Tuning a nanobody against a DUF2286 protein

The starting design is a nanobody modelled against a helical patch of a DUF2286 domain-containing protein from Thermoproteaceae. All structures and binding effects here come from computation, not experiment.

Target (possibly one domain of the protein): MYRVYDRRVEIPIRISKGADEQARLRKLERWPREAGMTVVLDESGSNFSKLVQIYAADYGLELGEKKWDVKTEGDTIRAKLEIPLLKGGEVKGVAVMDVQIPKTPGGEEGNNVVYTADVQYYIEIDEQVLAESTTSGVVEFTL

Starting nanobody: DVQLVESGGGLVQPGGSLRLSCAASESTISPYVMAWYRQGPGEQRELVAVISPKGNTLYADSVKGRFTISRDNAKNMVYLLMSNLRPEDTAVYYCNRDMSGPWGQGTQVTVSS

This is the structural model for those sequences.
């Protein structure tokens, strides 16, 4: 179950120059899983998990087991999170977050190397999309 | 695209009350989660309150028990009733759809100390 969107959220991730490249890449590979449900979609500090919970509550749905699929494809770390939304054990919807992080840094800022995560998401209940990522909002991380 | 206009801000003494309004146009709010955010001087914008299409709510700990979010889908309006206001509530308040941008101009709330 994969959808392609024209809109994405770009998130700068800053990692200290003091770590070697392999140490930085290990942090990047962990970032989607450690921050995926708490990804801030705009400068306000909002996160995906709160949006999923609020929509699911309207339909009496519970969040099922999170399923991450993380791969390195060439120069890109790709991670996909799926959260089934359940009623009585039956899948009634899904929340999806799709993250792509180029291993080549976008630049450097002071004592940090800067990477850019491209994040897309949607929440779908009963085959209707209720929420999806936009191009607005800027959020940053320092790991 | 929906257009959201915030109003109702102003200057108020500590302990006072204000009611903020968010008028939506160009699109209905009925099927969407709506939210209020605020941004103080030199601070990041923070979530204040969220209301689902069916009326389920969530509040920031700092405002719980003092603020009430509500919606009127027929009028395409969202409200934030703020009670027992404190100096730390001073901020520009923004209405938002689906907890994502784009952002409007907001409405300034100033609580004098």
């Amino acid at each position: 179950m994969y959808r392609v969107y024209d809109r994405r959220v770009e998130i700068p991730i800053r990692i200290s120059k003091g770590a070697d490249e392999q140490a930085r890449l290990r942090k990047l590979e962990r970032w989607p899983r450690e921050a995926g449900m708490t990804v801030v979609l705009d400068e306000s500090g909002s996160n995906f998990s709160k949006l999923v919970q609020i929509y699911a509550a309207d339909y009496g749905l519970e969040l099922g087991e999170k399923k991450w699929d993380v791969k390195t494809e060439g120069d890109t770390i790709r991670a996909k999170l799926e959260i089934p939304l359940l009623k009585g054990g039956e899948v009634k919807g899904v929340a999806v977050m799709d993250v792509q992080i180029p291993k080549t840094p976008g630049g450097e800022e002071g004592n940090n190397v800067v990477y850019t995560a491209d994040v897309q998401y949607y929440i779908e209940i009963d085959e209707q999309v209720l929420a999806e990522s936009t191009t607005s909002g800027v959020v940053e991380f320092t790991l | 695209d929906v257009q959201l206009v915030e109003s109702g801000g102003g200057l108020v003494q500590p302990g006072g009350s204000l009611r903020l309004s968010c008028a939506a146009s160009e699109s209905t709010i009925s099927p969407y989660v709506m939210a209020w955010y605020r941004q103080g001087p030199g601070e990041q914008r923070e979530l204040v309150a969220v209301i689902s299409p069916k009326g389920n709510t969530l509040y920031a700990d700092s405002v719980k028990g003092r603020f009430t979010i509500s919606r009127d889908n027929a009028k395409n309006m969202v409200y934030l009733l703020m009670s027992n206001l404190r100096p730390e509530d001073t901020a520009v308040y923004y209405c938002n759809r689906d907890m994502s941008g784009p952002w409007g101009q907001g409405t300034q709330v100033t609580v004098s100390s």

Numbering runs sequentially along each chain, not by an antibody scheme. The binder's Val33 rests on target Leu51, Ile54 and Tyr55, while CDR2 hydrogen-bonds to target Asp58. CDR3 reaches target Ser46, Leu51 and Tyr55, and the framework leans on target Ser44.

The first design makes the swap Pro31→Arg in CDR1, where proline grazes target Tyr55. Predicted affinity is higher, and this becomes the current lead. The pose shifts, and arginine also brushes target Val129 and Leu130. Its reach may help, though such light contacts explain little.

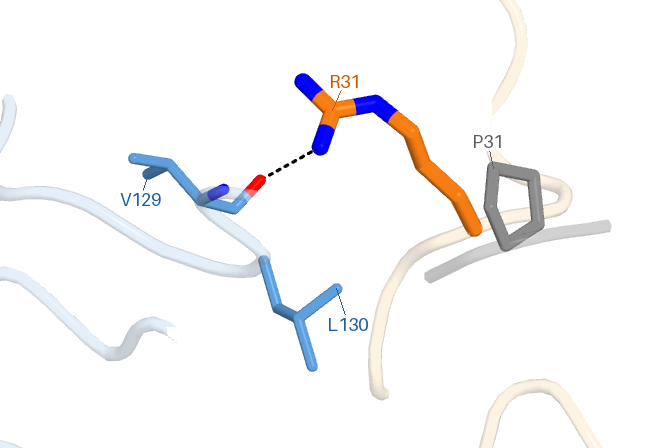
Pro31→Arg near target Val129 and Leu130, with the old side chain gray, the new one orange and target residues blue. The close-ups each come from a single predicted structure, whose polar contacts are dashed; some don't hold up in repeat predictions, and the text doesn't count them.

Arg31→Ile replaces that lightly touching arginine with a short, branched side chain. Predicted binding is greatly reduced. Isoleucine finds no lasting contact, and the binder's Val33 slips off target Leu51 and Ile54, suggesting that this position influences how CDR1 sits.

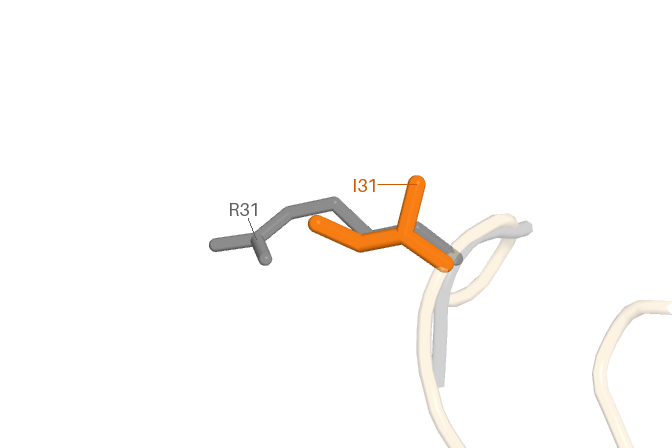
Arg31→Ile, with the old binder overlaid on the new pose and no target residue close enough to draw.

Ser52→Lys/Ser100→Thr/Pro102→Leu alters a serine hydrogen-bonded to target Asp58, another skimming target Tyr121, and a proline without a steady partner. The combination is predicted to be severely damaging, and no reliable binding arrangement emerges. Lysine could complement the aspartate's charge but may not fit; the swaps cannot be judged separately.

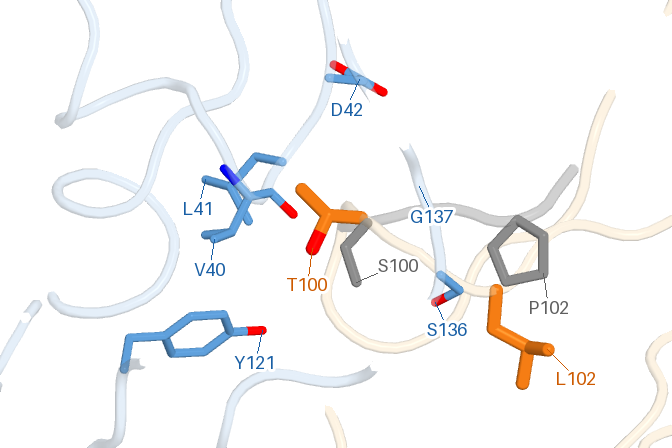
Ser100→Thr/Pro102→Leu placed on the earlier pose, near target Leu41, Tyr121 and Ser136.

Arg97→Leu removes a CDR3 charge that only just reaches target Thr134. This design is a much poorer predicted binder. Leucine grazes target Arg7, and the binder's Val33 and Pro53 lose contacts with the helix. The arginine may support the loop's shape, since its own contact hardly explains the loss.

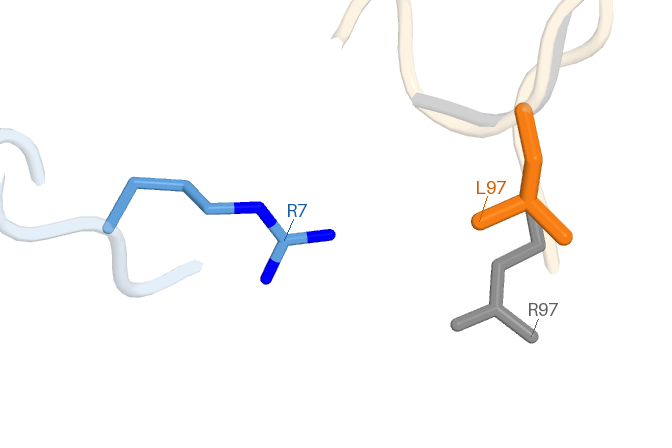
Arg97→Leu beside target Arg7, with the old binder overlaid.

In Pro53→Gln/Lys54→Asn/Ser100→Ala, the outgoing proline lies against target Tyr55, the lysine hydrogen-bonds with target Asp58, and the serine skims target Tyr121. Predicted affinity is far lower, and the model cannot place the binder with confidence. Losing proline's rigidity might loosen CDR2, but no swap is isolated.

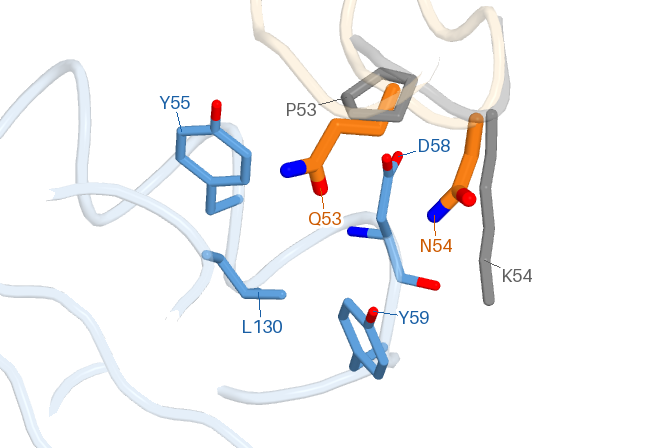
Pro53→Gln/Lys54→Asn placed on the earlier pose, near target Tyr55, Asp58 and Tyr59.

Lys54→Arg/Met99→Leu/Pro102→Leu changes the same lysine, the partnerless proline, and a methionine lying across target Ser46, Lys50, Leu51 and Ile54. These swaps are expected to reduce affinity sharply. In a shifted pose, Arg54 reaches target Tyr59 and Ser133, but Leu99 keeps only target Lys50 and Leu102 stays unengaged. Thinner CDR3 packing may contribute.

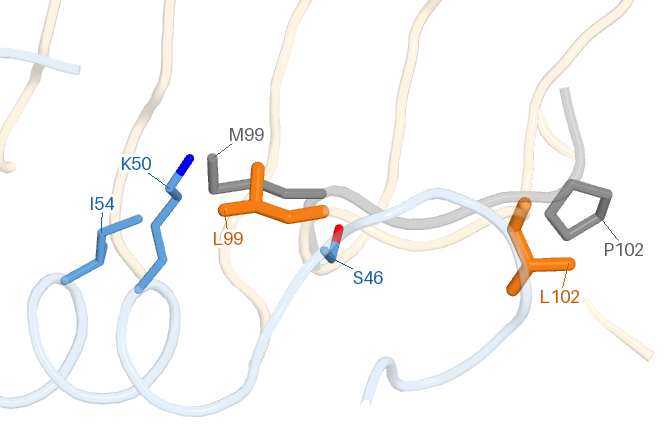
Met99→Leu/Pro102→Leu with target Ser46, Lys50 and Ile54, and the old binder overlaid.

Val33→Leu enlarges the residue that sits on target Leu51, Ile54 and Tyr55 and hydrogen-bonds to that tyrosine through its backbone. Predicted binding is much reduced. The binder moves, and leucine retains only the packing against target Tyr55. The extra carbon probably overfills a snug site.

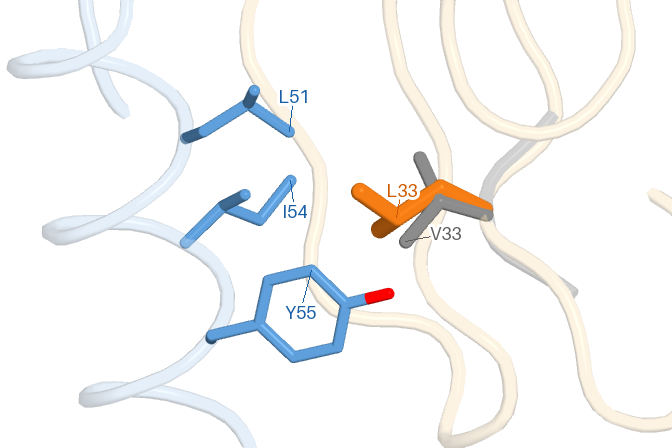
Val33→Leu with target Leu51, Ile54 and Tyr55, and the old binder overlaid.

Ser52→Tyr puts an aromatic ring in place of the serine bonded to target Asp58. The swap is predicted to be highly damaging and yields no dependable pose. Tyrosine also has a hydroxyl, but holds it much farther out, so crowding is a likely cause.

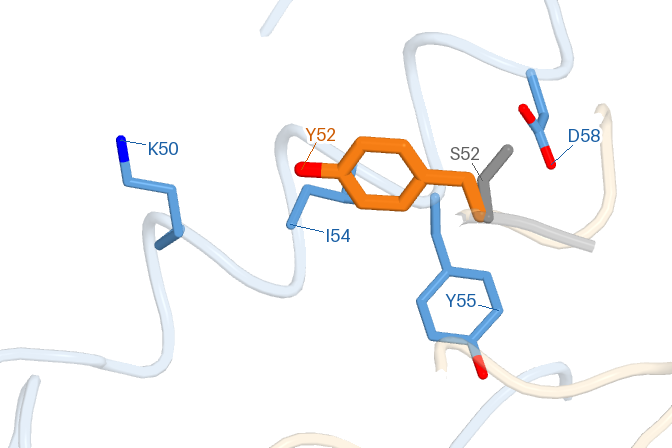
Ser52→Tyr placed on the earlier pose, near target Ile54, Tyr55 and Asp58.

Val33→Ile revisits the valine on target Leu51, Ile54 and Tyr55, preserving its branching near the backbone. Predicted affinity is far lower. Like leucine, isoleucine keeps only target Tyr55 as the pose moves, which suggests that size is the limit here.

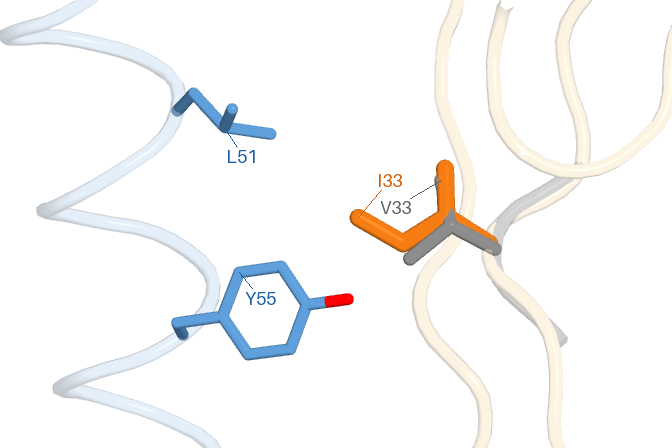
Val33→Ile with target Leu51 and Tyr55, and the old binder overlaid.

Gly101→Glu adds an acidic side chain where CDR3 brushes target Thr134. The result is a poorer predicted binder. The pose shifts and glutamate finds no steady partner, so it may cost glycine's backbone freedom for little return.

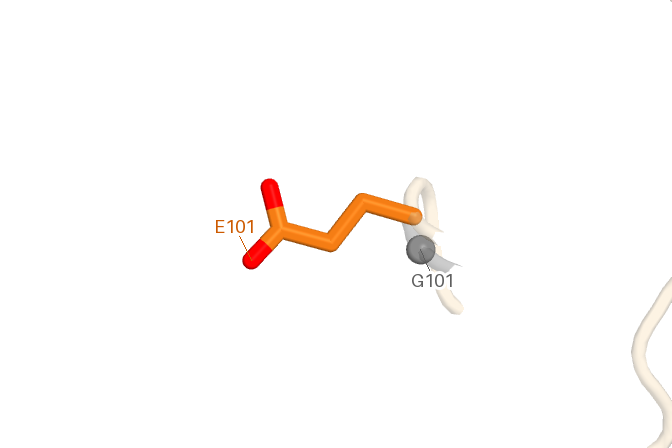
Gly101→Glu, with the old binder overlaid and no target residue close enough to draw.

Asp98→Tyr exchanges an aspartate that lies against target Leu51 and Tyr55 and hydrogen-bonds to the latter. Predicted binding is improved, making this the current lead, with Arg31 retained. Tyrosine hydrogen-bonds to target Ser46 and covers target Leu51 and Ile54, a greasy surface that probably suits a ring better than a charge. The pose also shifts, letting the binder's Arg31 form a salt bridge with target Asp126.

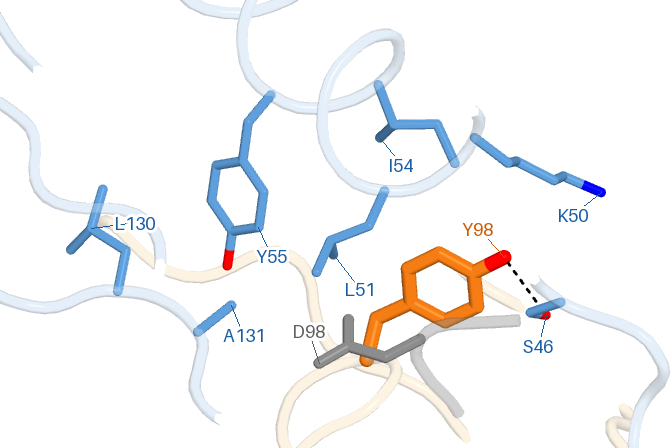
Asp98→Tyr among target Ser46, Leu51, Ile54 and Tyr55.

Thr28→Pro/Asn56→Glu/Met99→Leu replaces a threonine with no steady contact, an asparagine grazing target Asp58, and a methionine now on target Leu41, Ser46, Asn47 and Leu51. Predicted affinity is lower. Leu99 stays in roughly that site, while Pro28 and Glu56 hold no lasting contacts. Repulsion between Glu56 and target Asp58 is plausible but not tested alone.

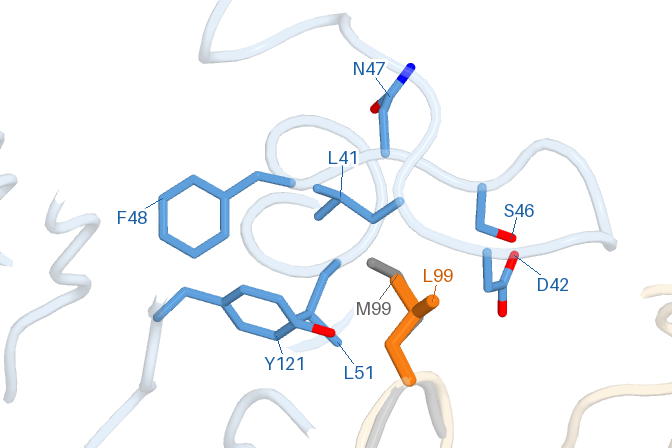
Met99→Leu among target Leu41, Asp42, Ser46 and Leu51.

Asn56→Leu/Met99→Leu/Ser100→Gly changes the same asparagine and methionine, plus a serine now hydrogen-bonded to the backbone of target Glu132. The set is expected to enhance affinity, and all three swaps join the current lead. Leu56 lies on target Ala57 and Asp58, Leu99 extends its packing to target Val40, Phe48 and Tyr121, and the Gly100 backbone bonds to target Ser136. As the binder resettles, its Arg31 trades target Asp126 for Glu132. Fuller nonpolar packing probably helps, but Leu99 also appears in poorer predicted binders, so credit belongs to the combination.

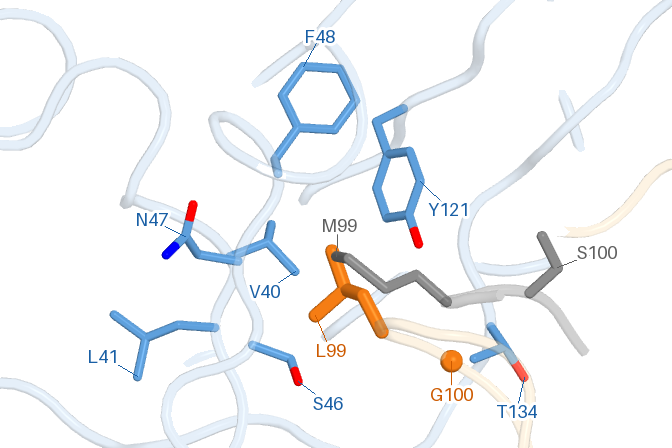
Met99→Leu/Ser100→Gly near target Val40, Leu41, Phe48 and Tyr121.

Arg31→Pro restores the starting residue where arginine now pairs with target Glu132, lies on target Leu130 and bonds to the backbone of target Val129. Predicted binding is reduced. Only a backbone hydrogen bond to target Tyr55 survives, and the binder's Tyr32 and Arg97 also lose bonds to target Glu132. Arginine appears to hold this polar network together.

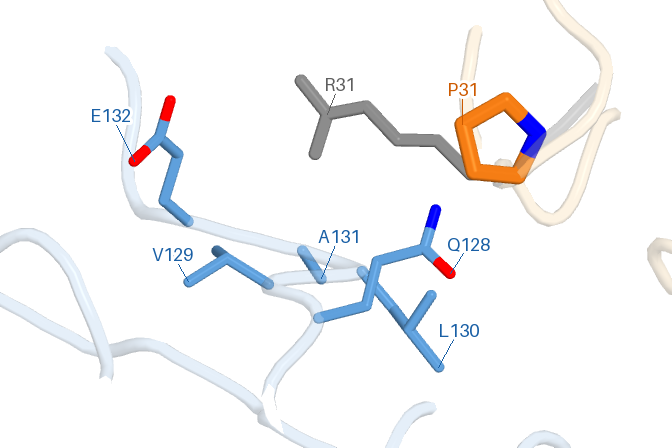
Arg31→Pro beside target Val129, Leu130 and Glu132.

Ser52→Tyr returns in the current lead, where serine both touches and hydrogen-bonds to target Asp58. Predicted affinity is far lower, again without a trustworthy pose. The changes elsewhere seem to have made no room for a ring.

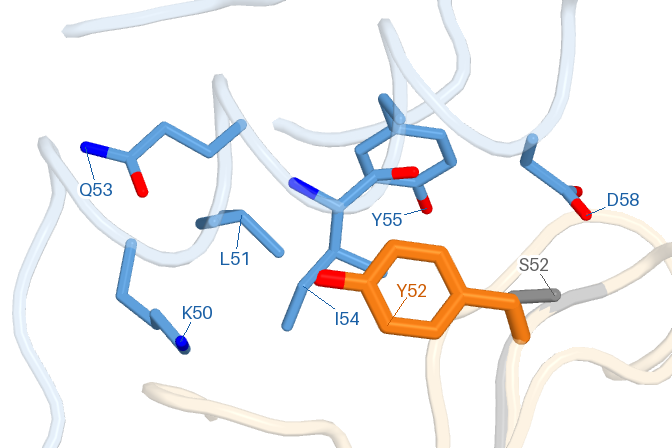
Ser52→Tyr placed on the earlier pose, near target Gln53, Ile54 and Asp58.

Arg31→Pro/Lys54→Gly/Tyr98→Phe removes the arginine paired with target Glu132, a lysine lying on target Asp58 and Tyr59, and the hydroxyl of a tyrosine now bonded to the backbone of target Asn47. This is a much poorer predicted binder. Pro31 and Gly54 keep only backbone hydrogen bonds, while Phe98 still packs on the helix but lacks the polar link. The drop exceeds that from Arg31→Pro alone, implicating one or both added swaps.

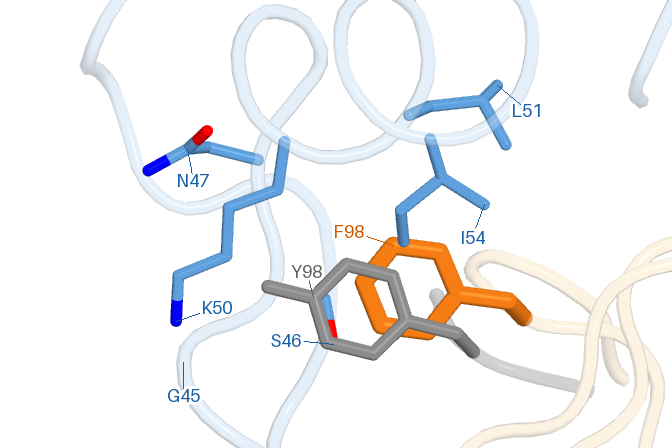
Tyr98→Phe among target Ser46, Asn47, Lys50 and Leu51.

Arg31→Pro/Tyr98→Phe/Leu99→Met changes the same arginine and tyrosine, plus the leucine nestled among target Val40, Leu41, Phe48, Leu51 and Tyr121. The combination is predicted to be very damaging. Met99 keeps most of that packing and bonds to target Arg7, but loses its backbone bond to target Tyr121. Pro31 and Phe98 again lack their predecessors' side-chain bonds. Both designs containing Phe98 point to a useful hydroxyl, though neither isolates it.

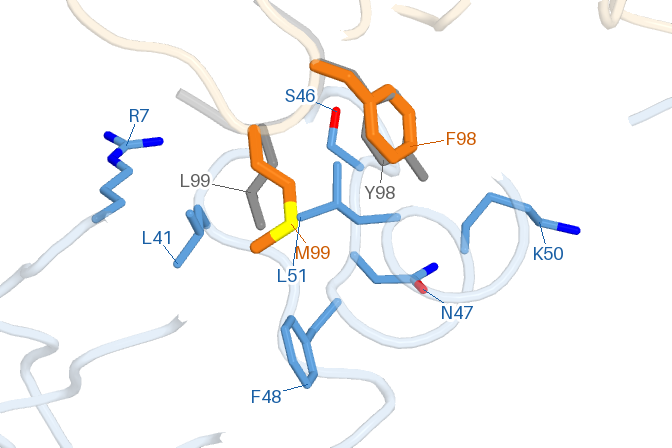
Tyr98→Phe/Leu99→Met near target Leu41, Asn47, Phe48 and Leu51, with the old binder overlaid.

The best design overall carries Pro31→Arg/Asn56→Leu/Asp98→Tyr/Met99→Leu/Ser100→Gly. Its predicted affinity is far higher than that of the starting design, and its interface is modelled with confidence.

Final nanobody: DVQLVESGGGLVQPGGSLRLSCAASESTISRYVMAWYRQGPGEQRELVAVISPKGLTLYADSVKGRFTISRDNAKNMVYLLMSNLRPEDTAVYYCNRYLGGPWGQGTQVTVSS

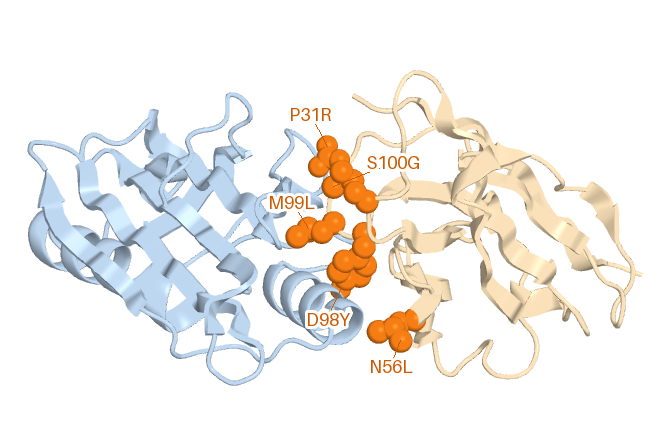
The final complex, with the target pale blue, the binder pale orange and side chains that differ from the start as orange spheres.

For this target, the predictions favor a close fit along the helix bearing Leu51, Ile54, Tyr55 and Asp58. That means a compact Val33 on the binder and a small, hydrogen-bonding Ser52, with Pro53 and Lys54 retained alongside. They also favor tyrosine at binder position 98, combining nonpolar packing with a hydrogen bond, and arginine at 31, reaching the strand around target Glu132 together with the binder's Arg97. Leu56, Leu99 and Gly100 are supported as a set, with Leu99 filling the hydrophobic site around target Leu41 and Phe48.

The predictions argue against extra bulk at binder positions 33 and 52, isoleucine or proline at 31, leucine at 97 and glutamate at 101. More tentatively, they discourage an acid at 56 and the loss of the hydroxyl at 98.